Mutating an antibody Fv against a PH domain-containing protein

The target was a PH domain-containing protein from a Thermoleophilaceae bacterium, or possibly one domain of it: MDTRTVLGELGDLVEESEEVLDMAAGINAGHDGVIVVTDRRLVFIAPRRKLSLRHDKVTSVEVKGRRLGTRIVVSLPEGRTTFSGIRQRHANDLAELVRERTPAAG

The starting antibody Fv was: VH: EVQLVESGGGLVKPGGSLKLSCAVSGFTFSKYAMSWIRQTPENRLEWVASIDDEGDDTYYPDSVKGRFTISRDNAKNTLFLQMSSLGSEDTAMYYCARWLNLRGFPPSLGVFRYWGPGTSVTVSS VL: DVQMTQSTSSLSASLGDRVTISCRASQDVLTLVNWYQQKPGGTVKLLIYYAKLLRSGVPSRFSGRGSGTDFSLTITNLEREDIATYFCQQGYDSPWTFGGGTKLEIK

The predicted pose of the binder on its target:
């Protein structure tokens, strides 16, 4: 998967005034893609999978797994989703950006 | 609050060497990829080097490869550019720049979010 | 290497005008084009990234468009502080190349 192809779609997915804070290569639901954290949401972009999670709807963010792989687990009122394939220190940084912007996070 | 302050520029003879520094504050330096970009007397902007957050990977255009070395000291919050075999084509204002992303995500991202005021390098006989 | 061309090197306009600056890439760069402003005597500042996303703090009278090879920056309600040189730059492929710049002046 060429990350440039999916990053070219980012401008169509986020608002004009929305600020990108960080991004990383990752996996969600078996799709290789790019995780993007903005000032408003966590977005995942892959050729056949797009996901948008508003920070104000997130109930928790946990970083799990150290030796066999790091995962970011994002919980919502209706369920949870997991991002993998991310280096641990980058996963911690992404998770913290999301936590700082969730109303219920602490 | 983000501050990038370049230094080390000056006058140097053709074939000479010069080492530029960029002092960084206002963010966690060790989390960000960094670049050097220069502006020629004709006002053309040219990317000249990039380095990832840990300093493991470095990148150069062909015009400077083998002559320029980018490096960083994360403990001292300082980015460096070692220049050698300088010629008149290297005369420029040299800017330190920080990438958009927290970590180096190198192959697809060339977004230079913060730039310093620059340091001037003149190569003249 | 991808070449970025700003065919207009200098542009004069009046306060309050709508101004459009064009940029062309020598190959398809998707939407991976950024715009920078350099005021006289000043450093370079990012305005727009990925063709149309405004950096935080940039006035909404700036906007960007384009994909593929043709891109533009538009300034509405031109103000005196907008006197600057504007550069496009592609982030698609290394080396990260810049356009030659368009100098905006007030009549």
């Amino acid at each position: 998967m060429d990350t440039r192809t999916v990053l070219g779609e980012l401008g169509d997915l986020v608002e004009e005034s929305e600020e990108v804070l960080d991004m990383a290569a990752g996996i969600n639901a078996g799709h290789d893609g790019v995780i993007v954290v903005t000032d408003r949401r966590l977005v995942f972009i892959a050729p056949r999978r797009k996901l948008s999670l508003r920070h104000d709807k997130v109930t928790s963010v946990e970083v799990k797994g150290r030796r066999l792989g790091t995962r970011i687990v994002v919980s919502l009122p209706e369920g949870r989703t997991t991002f993998s394939g991310i280096r641990q220190r980058h996963a911690n940084d992404l998770a913290e950006l999301v936590r700082e912007r969730t109303p219920a996070a602490g | 609050e983000v501050q990038l302050v370049e230094s080390g520029g000056g006058l140097v003879k053709p074939g000479g060497s010069l080492k530029l520094s960029c002092a960084v504050s206002g963010f966690t330096f060790s989390k960000y990829a960094m670049s050097w970009i220069r502006q020629t007397p004709e006002n053309r902007l040219e990317w000249v080097a990039s380095i990832d957050d840990e300093g493991d990977d470095t990148y150069y255009p062909d015009s400077v490869k083998g002559r320029f070395t980018i490096s960083r000291d994360n403990a001292k919050n300082t980015l460096f550019l070692q220049m050698s075999s300088l010629g008149s084509e290297d005369t420029a204002m040299y800017y330190c720049a920080r990438w958009l992303n927290l970590r180096g995500f190198p192959p697809s991202l060339g977004v230079f979010r913060y730039w310093g005021p620059g340091t001037s390098v003149t190569v003249s006989s | 290497d991808v070449q970025m061309t700003q065919s207009t090197s200098s542009l004069s306009a009046s306060l309050g005008d709508r101004v459009t600056i064009s940029c062309r890439a020598s190959q398809d760069v998707l939407t991976l084009v950024n715009w920078y402003q350099q005021k006289p005597g000043g450093t370079v500042k990012l305005l727009i990234y990925y063709a149309k996303l405004l950096r935080s703090g940039v006035p909404s009278r700036f906007s960007g468009r384009g994909s593929g090879t043709d891109f533009s920056l538009t300034i509405t309600n031109l103000e005196r502080e907008d006197i600057a040189t504007y550069f496009c730059q592609q982030g698609y492929d290394s080396p990260w190349t810049f356009g030659g710049g368009t100098k905006l002046e007030i009549k």

Antibody residues carry the prefix H: (heavy chain) or L: (light chain), and target residues carry none. Numbering is sequential along each chain.

In the starting model, the light chain lay along the target's helical stretch from R4 to D12 and the loop after it. CDR-H3 reached the strand residues M23 to A25, while CDR-H1 and CDR-H2 met a helix bearing R89 and D93. All structures and binding effects here came from computation, not measurement. Each variant was built on the best design so far, called the reference, and compared with it.

The first variant changed L to D at position H:100 in CDR-H3, where the leucine rested against V20. Modelled with the target, it seemed no different as a binder and was not kept. The aspartate made no lasting contact, but H:K31 gained a salt bridge to E96 and H:R103 one to D22, which may have offset the lost hydrophobic packing.

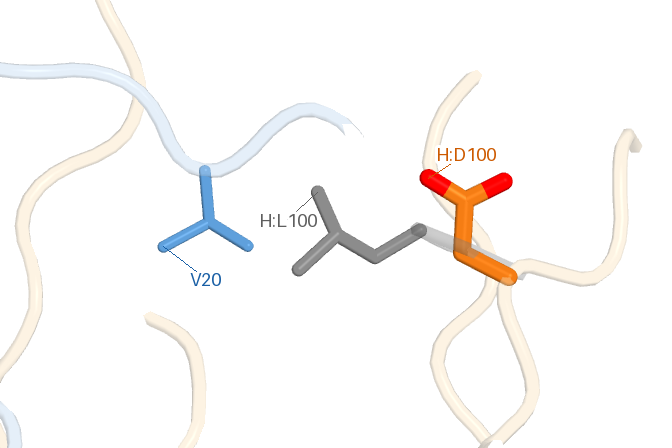
L to D at H:100 beside V20, with the old side chain gray, the new one orange and target residues blue. Here and below, any dashes link polar atoms that lie close in one sampled model; the text goes by what most predictions agree on, which may be fewer bonds.

Next came L to I at position H:109 in CDR-H3, with L to S at position L:53 in CDR-L2. The leucines had touched L7 and V14, respectively. Against the reference, the computed outcome was negative for binding. The isoleucine packed against R4 instead, and the serine hydrogen-bonded to the backbone of G11. Giving up two hydrophobic contacts probably cost more than these returned, though neither mutation was tested alone.

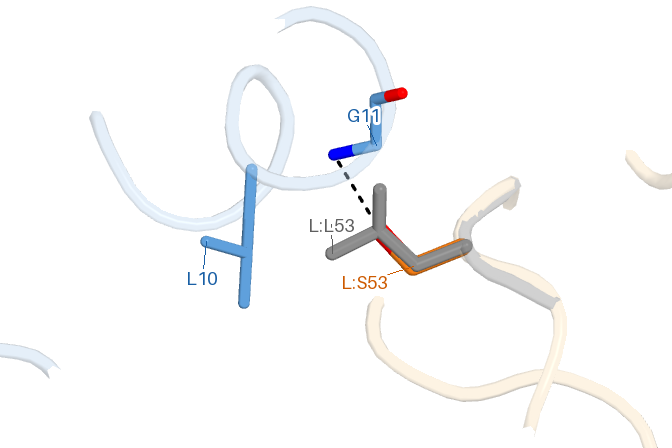
L to S at L:53 near L10 and G11, with the old binder laid onto the new pose.

K to A at position L:52 replaced a CDR-L2 lysine that lay against G11, hydrogen-bonded to its backbone and formed a salt bridge with D12. The mutation weakened predicted binding. Alanine kept none of these contacts and only grazed E16, suggesting that this spot needed the lysine's reach and positive charge.

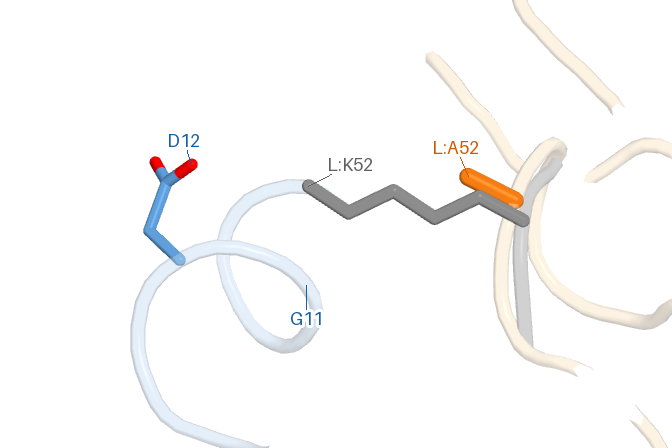
K to A at L:52, with G11 and D12.

In CDR-L1, T to V at position L:31 altered a residue that touched G8 and hydrogen-bonded to its backbone. No effect on binding was predicted, and threonine stayed. Valine, similar in shape but lacking the hydroxyl, kept only the packing. The hydrogen bond apparently added little, as often happens when water can bond equally well.

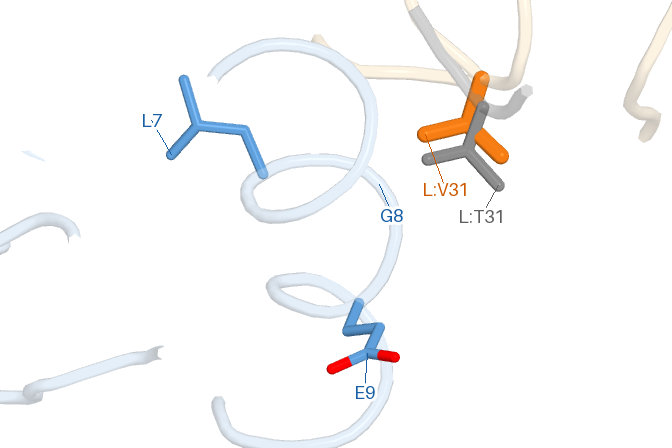
T to V at L:31, with L7, G8 and E9.

K to H at position H:31 changed a CDR-H1 lysine that leaned on D93 and formed a salt bridge with it. The modelled variant seemed to bind about as well, so the starting design remained the reference. Histidine still touched D93 and hydrogen-bonded to it, plausibly standing in for the charge pair, while H:R103 gained contacts with D22 and M23.

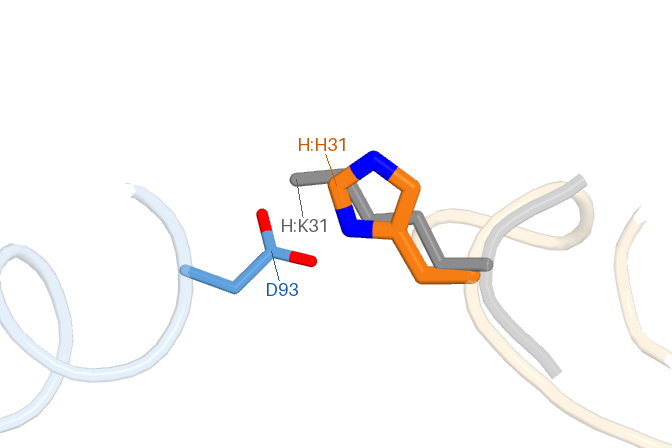
K to H at H:31, beside D93.

Two CDR-H3 mutations followed: R to K at position H:103 and F to Y at position H:105. The arginine had bridged to D93 and touched H90, but also pressed against the like-charged R89. The phenylalanine had covered T3, M23, A24, A25 and V34. The computed outcome was positive for binding, and this variant became the reference.

The lysine, now clear of R89, formed salt bridges with both D22 and D93, and its backbone hydrogen-bonded to those of M23 and A25. The tyrosine retained only T3, while H:L102 lay against T3, M23, A24 and V34. The loop seemed to have settled along the target strand with better-matched charges, although the credit could not be divided between the mutations.

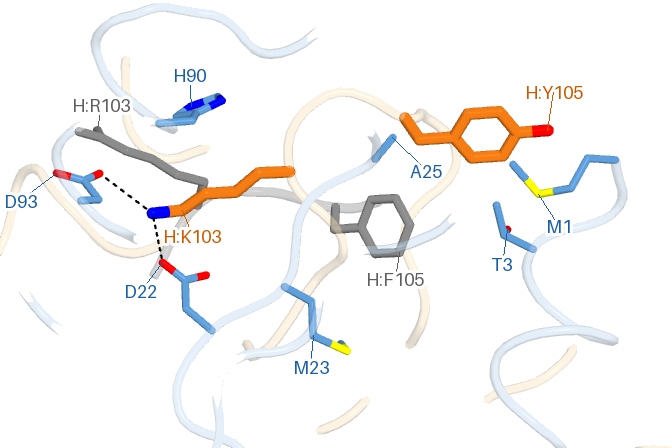
R to K at H:103 and F to Y at H:105 among M1, T3, D22, M23, A25, H90 and D93, with the old binder laid onto the new pose.

K to S at position H:103 then shortened the residue linking D22 and D93. This reduced predicted binding, and lysine was retained. Serine merely brushed H90, and the backbone hydrogen bonds vanished along with the position's two salt bridges. The long, charged side chain had probably helped hold the backbone against the strand.

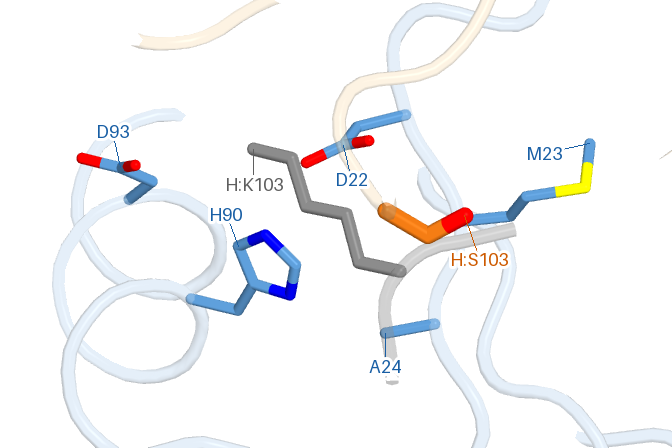
K to S at H:103, with D22, M23, A24, H90 and D93.

Another variant combined Y to L at position H:105 with Y to F at position L:92 in CDR-L3. The first tyrosine had touched T3; the second had packed against R4 and hydrogen-bonded to it through its own backbone. The predicted effect was neutral, and both tyrosines stayed. Leucine touched A25 instead, while phenylalanine kept the R4 packing without the hydrogen bond. Neither hydroxyl appeared essential in this setting.

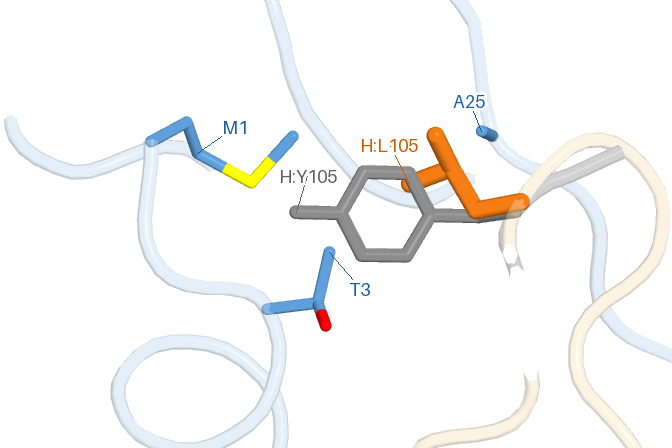
Y to L at H:105, with M1, T3 and A25.

L to V at position H:102 trimmed the CDR-H3 residue lying on T3, M23, A24 and V34. In the model this variant seemed a stronger binder, and it became the reference. Valine kept M23, A24 and V34 but lost T3, so the contacts alone did not explain the gain. A compact, beta-branched side chain may have fitted the patch better or favored an extended backbone beside the strand.

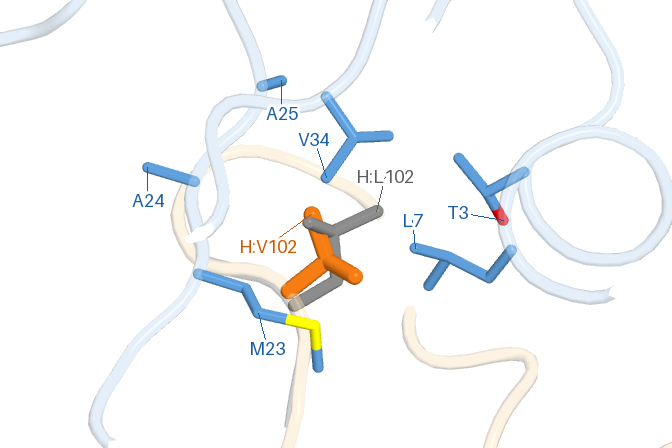
L to V at H:102, with T3, L7, M23, A24, A25 and V34.

Also in CDR-H3, G to P at position H:104 was paired with R to Y at position H:113. The glycine had skimmed A25 and H90, and the arginine had bridged to E19 and hydrogen-bonded to the V20 backbone. The computed outcome was strongly negative for binding. Proline made no stable contact, and tyrosine scarcely reached E19. The lost salt bridge, a rigid proline next to H:K103, or both could have been responsible.

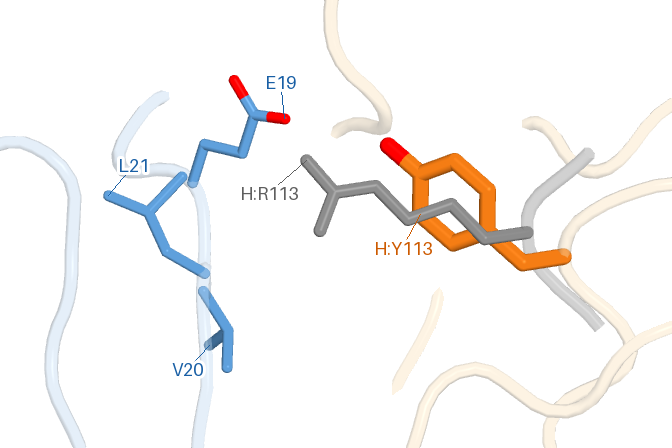
R to Y at H:113, with E19, V20 and L21.

G to P at position H:104 was then combined with E to D at position H:54 in CDR-H2, where glutamate had formed salt bridges with R87 and R89. The pair greatly weakened predicted binding. Aspartate only grazed the arginines, proline again found no partner, and neighboring residues lost bonds to R89, H90 and E96. The shared proline was the natural suspect, though the shorter acid could have contributed.

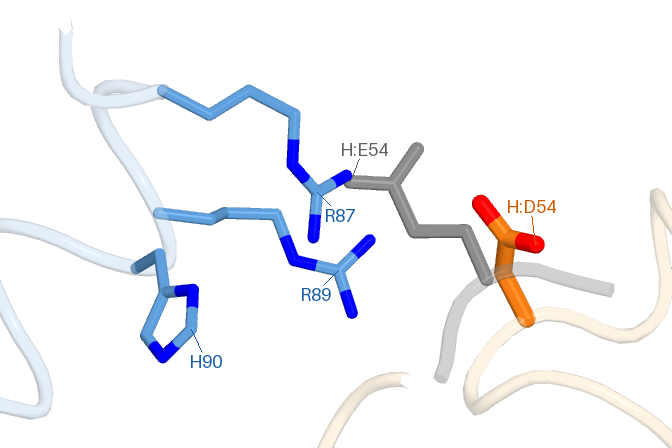
E to D at H:54, with R87, R89 and H90.

D to S at position H:53 came with G to T at position H:104. The CDR-H2 aspartate had bridged to R89 and hydrogen-bonded to H90, despite sitting near the like-charged D93; the glycine had lightly touched A25 and H90. The prediction was highly unfavorable, and the reference stood. Serine lost hold of the target, threonine just reached H90, and H:L100 and H:V102 both left M23. Glycine's small size or backbone freedom may have mattered, but so may the missing salt bridge.

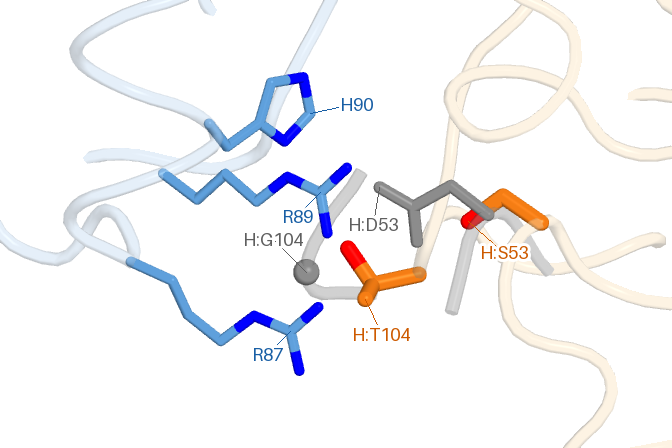
D to S at H:53 and G to T at H:104, with R87, R89 and H90.

V to P at position H:111 changed a CDR-H3 residue with no consistent target contact. The modelled variant seemed an equivalent binder and was not carried forward. Proline also stayed off the target, and this part of the loop apparently accommodated its constrained backbone.

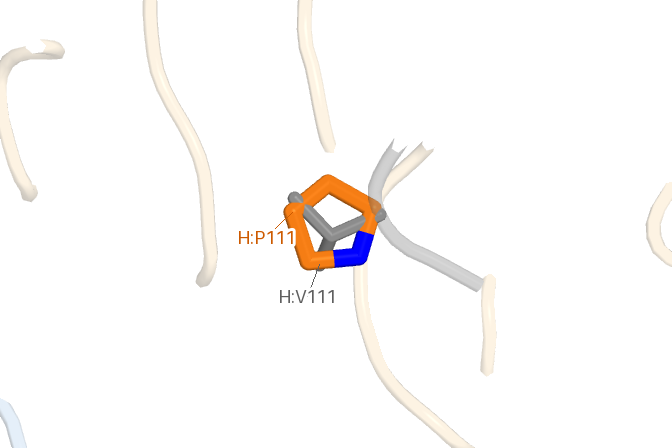
V to P at H:111, with no target residue close enough to draw.

E to D at position H:54 returned with S to Y at position L:94 in CDR-L3. The glutamate had engaged R87 and R89, while the serine had no regular partner. Computed binding was flat against the reference, which was kept. Aspartate bridged to R87 alone, and tyrosine made no lasting contact. The shorter acid thus looked tolerable, pointing to the H:104 proline as the main cause of their earlier joint loss.

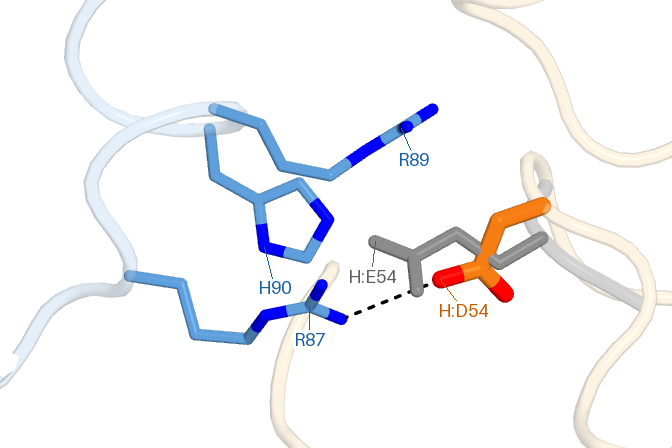
E to D at H:54, shown beside R87, R89 and H90.

E to D at position H:54 was also paired with W to V at position H:99 in CDR-H3. Unlike the glutamate with its two arginine partners, the tryptophan had no stable contact with the target. The pair strengthened predicted binding and was kept. Aspartate again bridged only to R87, and valine stayed off the target. Elsewhere, H:V102 gained T3 and A25 and H:Y105 hydrogen-bonded to D2, while H:Y105, H:S108 and H:L109 lost packing against A25, R4 and L7, respectively. Since the aspartate had brought no gain in other pairings, removing the bulky tryptophan may have let CDR-H3 resettle, but that mutation was never tested alone.

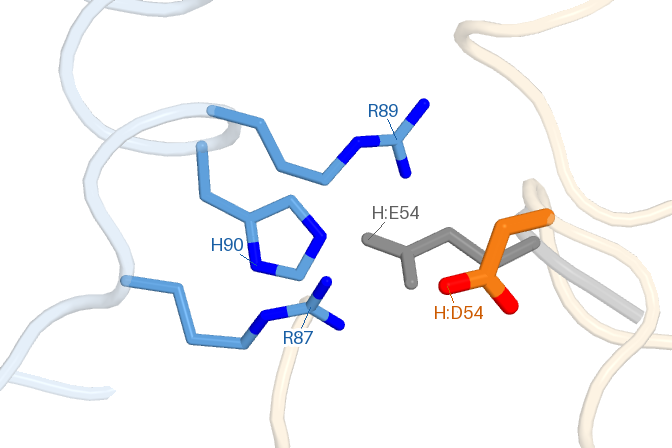
E to D at H:54 in this variant, with R87, R89 and H90.

This was the best design, predicted to bind far better than the start. It carried H:D54, H:V99, H:V102, H:K103 and H:Y105, with the light chain unchanged: VH: EVQLVESGGGLVKPGGSLKLSCAVSGFTFSKYAMSWIRQTPENRLEWVASIDDDGDDTYYPDSVKGRFTISRDNAKNTLFLQMSSLGSEDTAMYYCARVLNVKGYPPSLGVFRYWGPGTSVTVSS VL: DVQMTQSTSSLSASLGDRVTISCRASQDVLTLVNWYQQKPGGTVKLLIYYAKLLRSGVPSRFSGRGSGTDFSLTITNLEREDIATYFCQQGYDSPWTFGGGTKLEIK

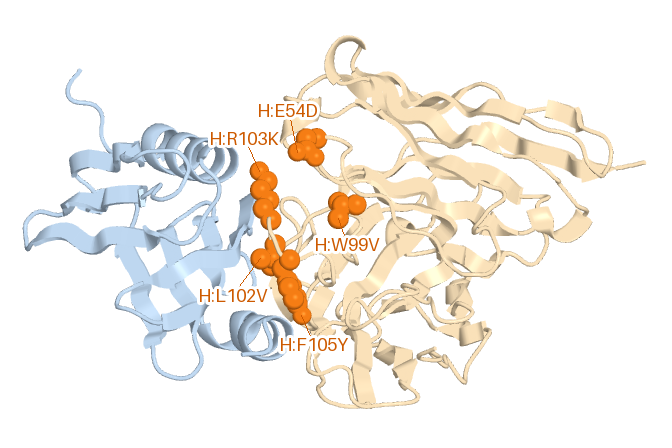
The whole final complex, with the target pale blue, the binder pale orange and side chains that differ from the start as orange spheres.

For this target, the predictions favored a CDR-H3 paired backbone to backbone with M23 and A25. They preferred a compact hydrophobic residue at H:102, a lysine at H:103 reaching both D22 and D93, and probably glycine at H:104 and something smaller than tryptophan at H:99. Around that center, the favored designs matched the target's charges, with acids at H:53 and H:54 facing R89 and R87, arginine at H:113 facing E19, and lysine at L:52 facing D12. Positions H:31, H:100, H:105, H:111, L:31, L:92 and L:94 appeared to tolerate the substitutions tried.

The predictions argued against swapping the lysines at H:103 or L:52 for small neutral residues. On the less certain evidence of paired mutations, they also disfavored proline or threonine at H:104, removing the charges at H:53 or H:113, and replacing the leucines at H:109 and L:53 together.